A site that mixes charged and hydrophobic side chains asks a binder to pair the charges and cover the nonpolar surface at once. The target here, a cupin domain-containing protein from an unclassified Pseudoxanthomonas, presents such a site, and the binder is an antibody Fv. All structures and binding effects described are computed predictions, not experimental measurements.

Target: MHRNVFLAAGALAIAVSVSSSAQDLVKTAGSGAKVILENDQVRVIELTVAPGKSTGTHTHGDHIIYFLTPGEALLTGPGKKPERRNIPQGHIEWASPVTHDTVNAGSAETRTLIIELKKPES

Starting design: VH: EVKLEESGGGLVQPGGSMKLSCVASGITVSDAESSWVRQSPEKGLEWVAEIDKKSNNSATHYAASVKGRFTISRDDSKSSVYLQMNNLRPEDTGIYYCTTVDDSSEKGSYWGQGTSLTVSS VL: DIVLTQSPASLAVSLGQRATISCRASESVDDDGVSFLNWFQQRPGQPPKLLIYAASNLNSGVPARFSGSGSGTDFSLNIHPMEEDDTAMYFCQQIVTDHTTFGGGTKLEIK

Modelled complex:
């Protein structure tokens, strides 16, 4: 008699593609995120983060990050140990789609531009 | 799809040696932190060793219980992580999992199926 | 090393009800306001699978009925509503230091 419920037979039903809900940066960062330009191609967000604060966990598509201030970031992610990154003012980088949260580990307020690229409907 | 496949486990006598292998696909191991974690009924899950990504100089760390006896290494050209285990003791018995954390995209944290090691006379 | 103590060791929960599992750390697992505390699920015969990272963030593909909370030394994993597939061992893990540690585990099953 199988007193042990063989949930293994049903376990793969959970594997049917339940993705985490995507969260928008403007919602997670609240008053720290200002949409300063938006059209059918791009959305540009000026992001302000106080020392010790974060943006909240959010999702981006392809985007560009431009750092208006220098900063020290504590990076977080699934299974990721503490890792710090020092970023100079004026640094610009391309970023692929990501769901993440980033903490301002520095002593000063940071300001960045997030330039999100909108994908055409396929 | 990231897959980690461990091999090399088996039965070995106390004082013996064994080398575990972990072959990774769907991931660039030099860009990931890799670890070995073992599991036994007596001690549960226990971290054993880690090797950091190449950009952090492939730094290694070991649990106190294995330091000096175990060596973690990585061969980027074979997409593999290894654990050389010397002077094995009965308390090293368990299932050994290869794990990775890849922060180069949303690939995240992965575990293999494990390979069984028994240290017994 | 930071000791993680889970409670209870074993828990039976009726289908559709709420399960709560606690993890207490011997010292803070926070670094600059982030709690480096993970939760894993291990179904019978399977390797551990990451559910929650940084105390409260759902890993990709994890159902929203799982949630994590806490900071510093006291953490909880919450499952609501409880489903049959949730029968498993659950482990907390701290990764704030290079010497990572796991809790002793909590066996969760349907009542």
């Amino acid at each position: 008699m199988h007193r042990n419920v063989f949930l293994a037979a049903g376990a793969l039903a959970i594997a049917v593609s339940v993705s985490s809900s995507a969260q928008d940066l403007v919602k997670t960062a609240g008053s720290g995120a200002k949409v300063i330009l938006e059209n059918d191609q791009v959305r540009v967000i000026e992001l302000t983060v106080a020392p010790g604060k974060s943006t909240g966990t959010h999702t981006h598509g392809d985007h560009i990050i431009y750092f208006l201030t220098p900063g020290e970031a504590l990076l977080t992610g699934p299974g990721k140990k503490p890792e710090r990154r020092n970023i100079p003012q004026g640094h610009i980088e391309w970023a692929s789609p990501v769901t993440h949260d980033t903490v301002n580990a520095g002593s000063a307020e940071t300001r960045t531009l997030i330039i999100e690229l909108k994908k055409p409907e396929s | 799809e990231v897959k980690l496949e461990e091999s090399g486990g088996g039965l070995v006598q106390p004082g013996g040696s064994m080398k575990l292998s972990c072959v990774a696909s769907g991931i660039t191991v030099s860009d990931a932190e890799s670890s070995w974690v073992r599991q036994s009924p007596e001690k549960g899950l226990e971290w054993v060793a880690e090797i950091d990504k190449k950009s952090n100089n492939s730094a290694t760390h070991y649990a106190a219980s294995v330091k000096g006896r175990f060596t973690i290494s990585r061969d980027d050209s074979k997409s593999s992580v290894y654990l050389q285990m010397n002077n094995l003791r009965p308390e090293d018995t368990g299932i050994y999992y290869c794990t990775t954390v890849d922060d180069s995209s949303e690939k995240g944290s992965y575990w293999g199926q494990g390979t069984s090691l028994t240290v017994s006379s | 090393d930071i000791v993680l103590t889970q409670s209870p060791a074993s828990l039976a929960v009726s289908l559709g009800q709420r399960a709560t599992i606690s993890c207490r750390a011997s010292e803070s697992v926070d670094d600059d306001g982030v709690s480096f505390l993970n939760w894993f699920q291990q179904r019978p015969g399977q390797p551990p699978k990451l559910l929650i990272y940084a105390a409260s963030n759902l890993n990709s593909g994890v159902p929203a009925r799982f949630s994590g909370s806490g900071s510093g030394t006291d953490f909880s994993l919450n499952i609501h509503p409880m489903e049959e597939d949730d029968t498993a061992m659950y482990f907390c893990q701290q990764i704030v230091t290079d010497h990572t540690t796991f809790g002793g585990g909590t066996k969760l099953e349907i009542k």

Numbering is sequential along each chain. H: and L: mark the heavy and light chains, and unprefixed residues belong to the target. At the outset, H:Glu33, H:Glu50 and H:Asp103 pair with Lys80 and Lys81 in a target loop, while CDR-L1 meets Leu74 and Arg84 on the flanking strands. This design is the current lead until a variant surpasses it.

Variant 1 combines H:Ser109 to Gly, L:Phe36 to Tyr and L:Thr100 to Leu. The phenylalanine, in CDR-L1, packs against Leu74, Lys81 and Pro82, while the serine grazes Pro78 and the threonine Lys81. The variant is predicted to bind worse. The pose shifts, tyrosine rests on Thr76 and Pro82, and the other two new residues make no stable contact. The added hydroxyl may fit poorly here.

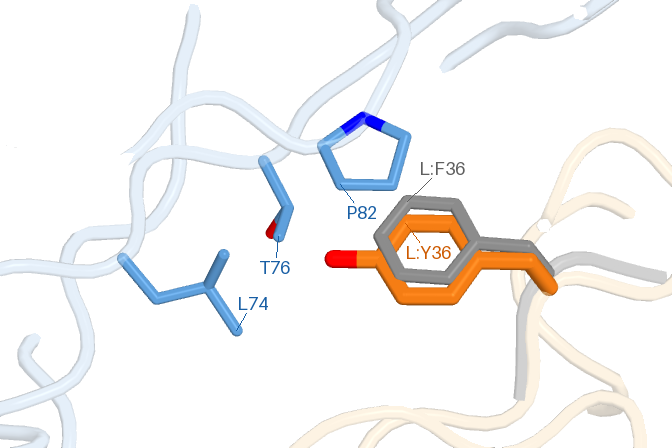
L:Phe36 to Tyr near Leu74, Thr76 and Pro82, with the old binder laid onto the new pose; old side chains are gray, new ones orange and target residues blue. These views use one predicted model apiece and draw its polar contacts as dashes; the discussion ignores those that don't recur across predictions.

Variant 2 carries H:Val101 to Met, H:Ser109 to Asp and L:Asn38 to Met. The valine, in CDR-H3, lies against Gly79, and the serine and asparagine brush Pro78 and Gly79, respectively. Predicted binding is essentially unchanged, so the current lead stays. Both methionines pack on Gly79, H:Met101 also reaches Lys80, and the aspartate remains peripheral. Extra contact with this loop apparently brings little by itself.

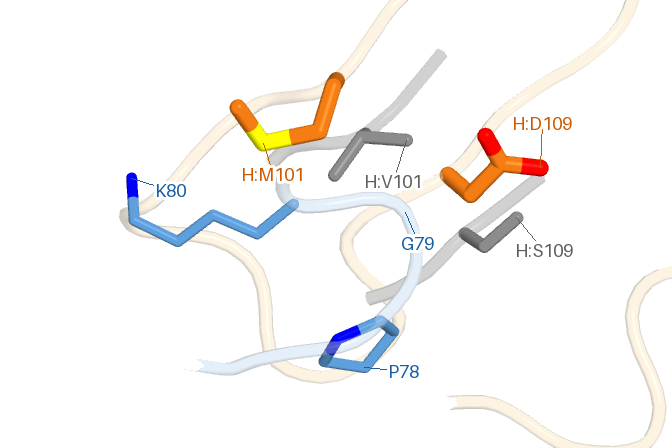
H:Val101 to Met and H:Ser109 to Asp beside Pro78, Gly79 and Lys80.

Variant 3 changes L:Phe36 to Met, replacing the ring on Leu74, Lys81 and Pro82, and L:Asp98 to Trp, at a CDR-L3 position skimming Lys81. The modelled interface deteriorates. Methionine contacts Leu74, Thr76 and Pro82, and tryptophan gains no real purchase. The pose moves and H:Lys53 loses its salt bridge to Glu83, which may account for the decline.

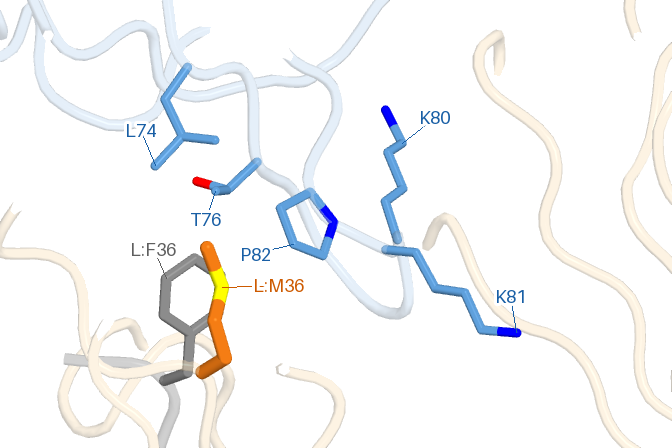
L:Phe36 to Met among Leu74, Thr76, Lys80, Lys81 and Pro82.

Variant 4 pairs L:Asp32 to Leu with L:Asp98 to Ala. The first aspartate forms a salt bridge with Arg84, and the second lies at the edge of Lys81. This design is predicted to bind better and becomes the current lead. Leucine settles on Leu74, Val103 and Ala105, while alanine stays marginal. Covering this hydrophobic patch plausibly outweighs the lost ion pair, especially as neighbouring L:Asp31 still engages Arg84.

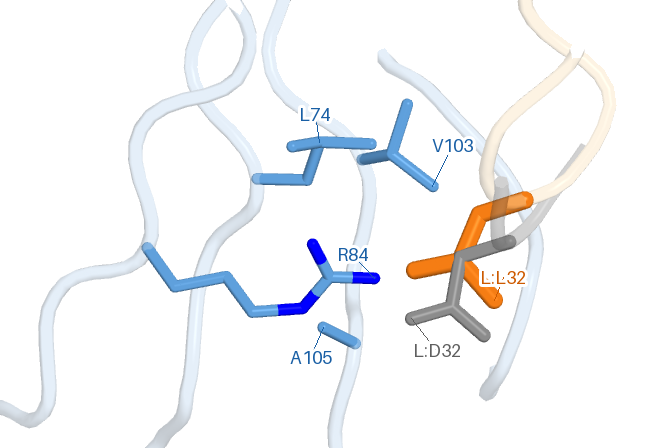
L:Asp32 to Leu with Leu74, Arg84, Val103 and Ala105.

Variant 5 introduces H:Asn56 to Arg, H:Ser105 to Pro and L:Phe36 to Val. The asparagine, in CDR-H2, only grazes Glu83, as the CDR-H3 serine does Pro97; the phenylalanine now spans Leu74, Thr76, Lys81 and Pro82. The modelled interface improves, and all three mutations are carried forward. Arginine forms a salt bridge with Glu83, proline packs on Pro97 and Val98, and valine retains only Pro82. Two like-charge encounters also disappear, H:Lys53 with Lys80 and H:Asp103 with Glu83. Better charge pairing and a stiffer CDR-H3 could both contribute.

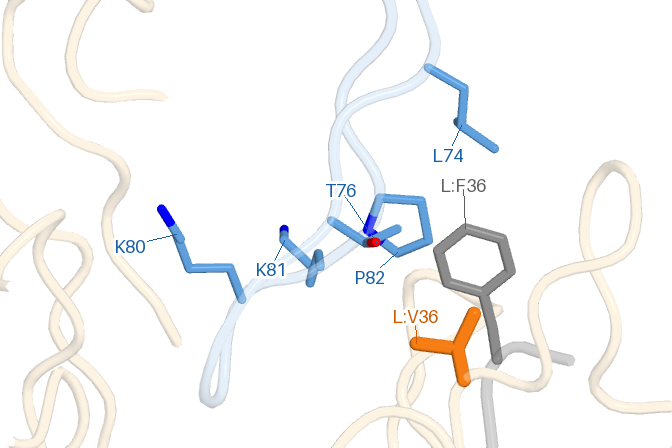
L:Phe36 to Val near Leu74, Thr76, Lys80, Lys81 and Pro82.

Variant 6 comprises H:Asp102 to Glu, H:Lys107 to Glu and L:Ala98 to Asp. The two CDR-H3 residues lightly touch Lys80 and Pro78, respectively, and the alanine has no stable partner. The set is predicted to be advantageous and gives the new current lead. Neither glutamate holds a target contact, and the restored aspartate just brushes Lys81. However, H:Ser104 and H:Pro105 gain backbone hydrogen bonds to Thr99, although H:Lys53 again nears Lys80. The benefit may be indirect, through CDR-H3 conformation or a more negative charge facing the lysines.

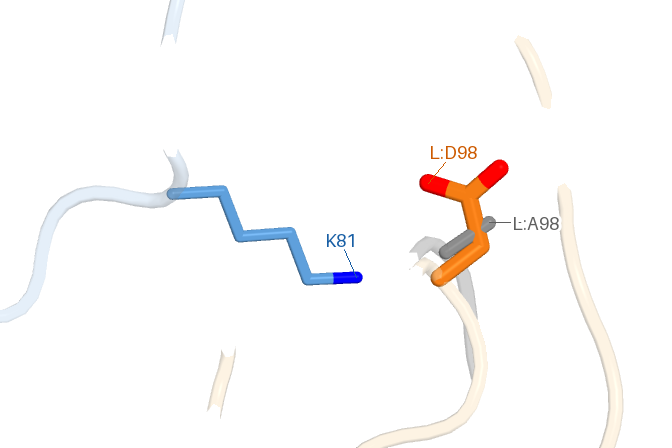
L:Ala98 to Asp beside Lys81.

Variant 7 makes the mutations H:Ser104 to Gly, L:Val34 to Ile and L:Tyr53 to Asn. The serine's backbone bonds to Thr99, the valine touches Thr76, and the framework tyrosine covers Thr57, Gly77 and Pro78. Binding is predicted to be worse. Glycine preserves the backbone bond and isoleucine moves to Val103, but asparagine reaches only Pro78, and H:Pro105 leaves Val98. Losing a broad ring against the glycine-proline segment is one likely cost.

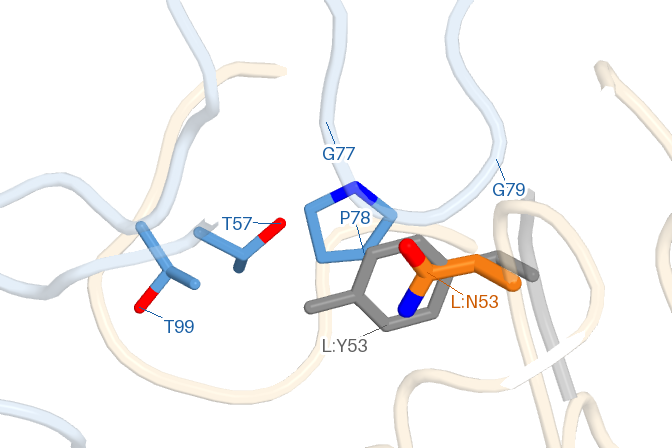
L:Tyr53 to Asn with Thr57, Gly77, Pro78, Gly79 and Thr99.

Variant 8 brings together L:Asp31 to Glu, L:Tyr53 to Glu and L:Ser60 to Tyr. The aspartate pairs with Arg84 and packs on Leu74 and Pro82, the tyrosine covers Thr57, Gly77 and Pro78, and the serine skims Ser20. The combination is predicted to be severely damaging. No reliable binding arrangement emerges, so the new contacts cannot be read. A carboxylate may be a poor substitute for the ring on Pro78.

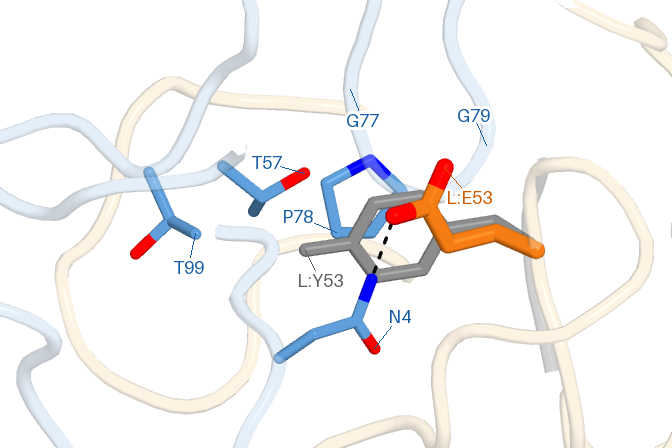
L:Tyr53 to Glu with Asn4, Thr57, Gly77, Pro78, Gly79 and Thr99.

Variant 9 contains H:Asp103 to Trp, L:Tyr53 to Phe and L:Asn57 to His. The aspartate pairs with Lys80 and touches Val98, the tyrosine lies over Thr57, Gly77 and Pro78, and the asparagine hydrogen-bonds to Thr57. These mutations are predicted to be tolerated, without displacing the current lead. Tryptophan packs against Leu75, Thr76, Lys80, Val98 and His100 and hydrogen-bonds to Glu83, while H:Glu33 switches its salt bridge from Lys81 to Lys80. New packing may offset the lost ion pair. Histidine stays on Thr57 but bonds to Ser20, and phenylalanine keeps the tyrosine's contacts, suggesting that the hydroxyl is dispensable.

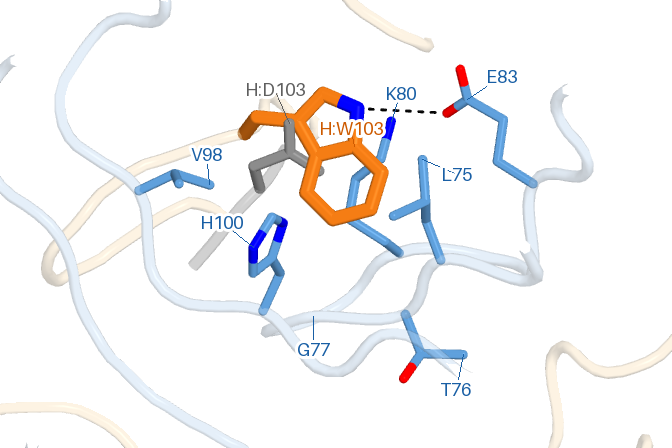
H:Asp103 to Trp among Leu75, Thr76, Gly77, Lys80, Glu83, Val98 and His100.

Variant 10 applies L:Asp31 to Tyr, removing the partner of Arg84, along with L:Asn59 to Val and L:Ser60 to Thr, at CDR-L2 positions that graze Pro78 and Ser20. It is predicted to bind far worse. Tyrosine preserves the packing on Leu74 and Pro82 but cannot form the salt bridge. New backbone hydrogen bonds from around CDR-L2 to Ser20 apparently do not compensate.

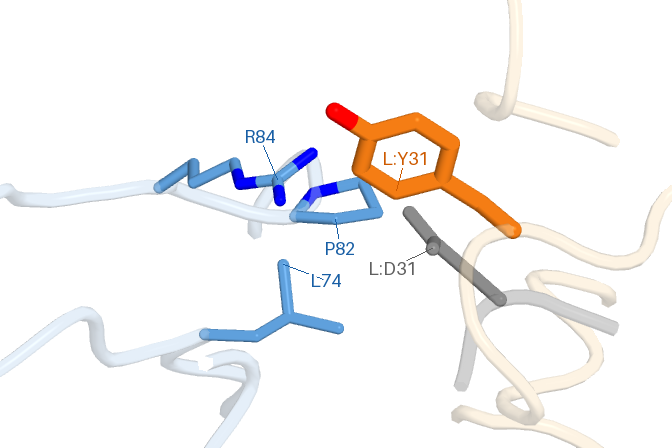
L:Asp31 to Tyr with Leu74, Pro82 and Arg84.

Variant 11 consists of H:Glu33 to Val, L:Asn59 to Trp and L:Thr97 to Val. The CDR-H1 glutamate forms a salt bridge with Lys81, whereas the asparagine and threonine make only glancing contact with Pro78 and Lys81. The modelled interface deteriorates sharply. Tryptophan packs on Pro78 and L:Val97 stays peripheral, but H:Val33 loses hold of the target, and the H:Lys53 bridge to Glu83 breaks. Disruption of this charge network is the likeliest cause.

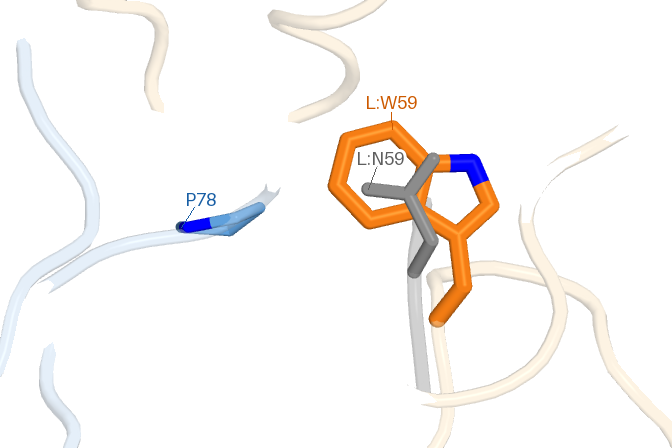
L:Asn59 to Trp beside Pro78.

Variant 12 couples H:Pro105 to Tyr with L:Asp31 to Met. The proline packs on Pro97 and Val98 and bonds through its backbone to Thr99; the aspartate pairs with Arg84. Much worse binding is predicted. Tyrosine offers only a backbone hydrogen bond to Pro97, and methionine touches Leu74 and Pro82 without engaging Arg84. Either loss could be responsible.

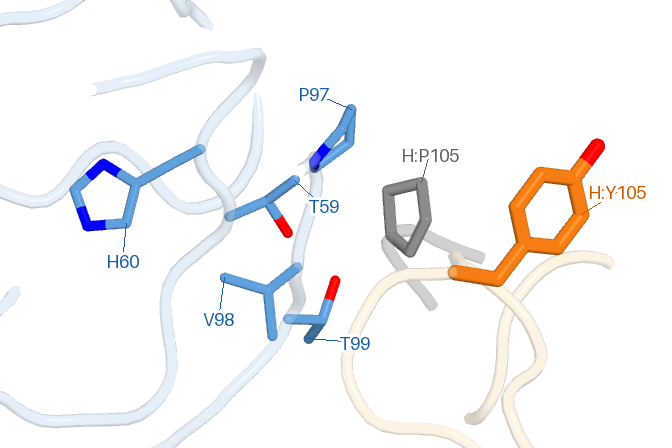
H:Pro105 to Tyr near Thr59, His60, Pro97, Val98 and Thr99.

Variant 13 has H:Val101 to Ile, L:Asn59 to Asp and L:Thr100 to Val. The valine rests on Gly79 and Lys80, the asparagine brushes Pro78, and the threonine has no stable contact. The mutations are predicted to be damaging. Their own contacts hardly change and do not explain the result, although H:Glu33 loses its salt bridge to Lys81.

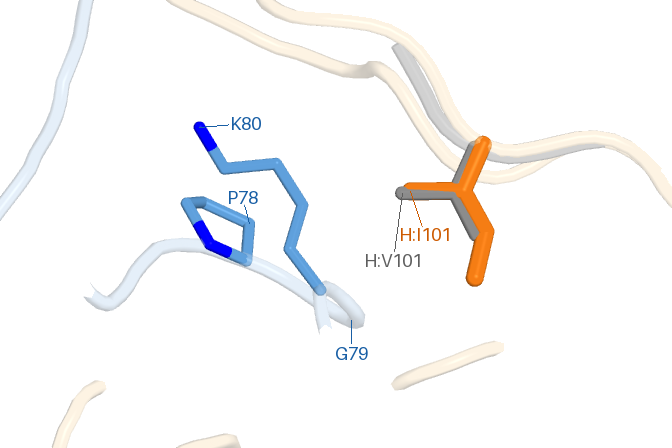
H:Val101 to Ile with Pro78, Gly79 and Lys80.

Variant 14 changes H:Ser104 to Met, H:Glu106 to Leu and L:Val36 to Trp. The serine's backbone bonds to Thr99, the glutamate skims Pro78 and Thr99, and the valine sits on Pro82. Predicted binding is far worse, and the complex has no dependable pose. The bulkier side chains may crowd the interface, but none can be singled out.

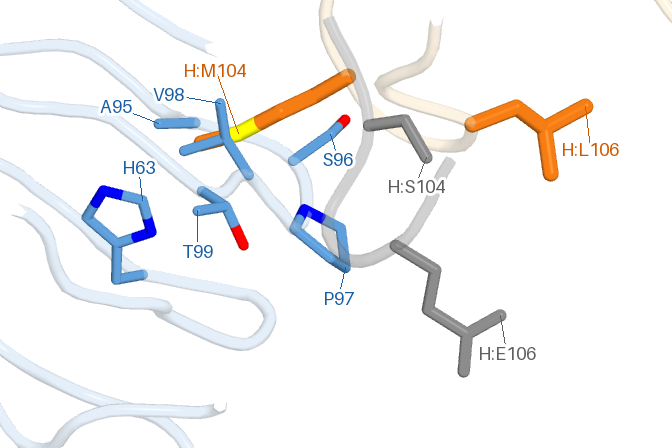
H:Ser104 to Met and H:Glu106 to Leu, laid onto the earlier design's pose, near His63 and Ala95 through Thr99.

Variant 15 joins H:Pro105 to Ser with L:Asp31 to Leu, replacing the proline on Pro97 and Val98 and the aspartate paired with Arg84. The modelled interface deteriorates greatly. Serine makes no lasting contact, leucine keeps only the packing on Leu74 and Pro82, and H:Lys53 loses its bridge to Glu83. The simultaneous loss of nonpolar contact and ion pairs probably underlies the drop.

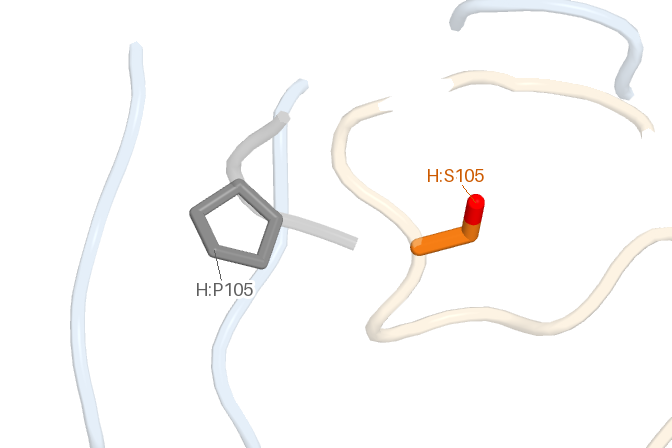
H:Pro105 to Ser, with the old binder laid onto the new pose and no target residue close enough to draw.

The best design overall is variant 6, which has a confidently modelled interface and is predicted to bind far better than the start. It retains H:Asn56 to Arg, H:Asp102 to Glu, H:Ser105 to Pro, H:Lys107 to Glu, L:Asp32 to Leu and L:Phe36 to Val.

Final design: VH: EVKLEESGGGLVQPGGSMKLSCVASGITVSDAESSWVRQSPEKGLEWVAEIDKKSRNSATHYAASVKGRFTISRDDSKSSVYLQMNNLRPEDTGIYYCTTVEDSPEEGSYWGQGTSLTVSS VL: DIVLTQSPASLAVSLGQRATISCRASESVDDLGVSVLNWFQQRPGQPPKLLIYAASNLNSGVPARFSGSGSGTDFSLNIHPMEEDDTAMYFCQQIVTDHTTFGGGTKLEIK

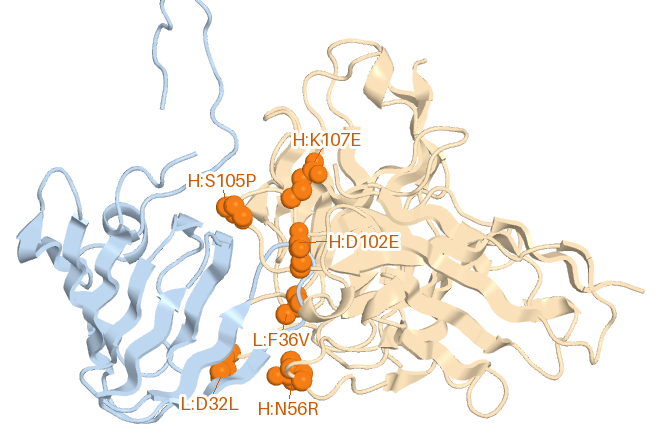
The final complex, with the target pale blue, the binder pale orange and side chains that differ from the start as orange spheres.

Because no mutation is tested alone, the preferences of each position remain inferences. The predictions favor complementary charges: H:Glu33 and H:Glu50 for Lys81, H:Lys53 and H:Arg56 for Glu83, and L:Asp31 for Arg84. Every variant replacing that aspartate is predicted to bind far worse, even one with glutamate. H:Asp103 serves Lys80, though tryptophan appears tolerated there.

On the nonpolar surface, the predictions favor L:Leu32 over Leu74, Val103 and Ala105, a compact L:Val36 on Pro82, and an aromatic ring at L:53 across Gly77 and Pro78. They also favor H:Pro105 on Pro97 and Val98, with the CDR-H3 backbone bonded to Thr99. They disfavor stripping the acids from H:33 or L:31, removing the ring at L:53, and gaining peripheral contacts at the expense of the central salt bridges.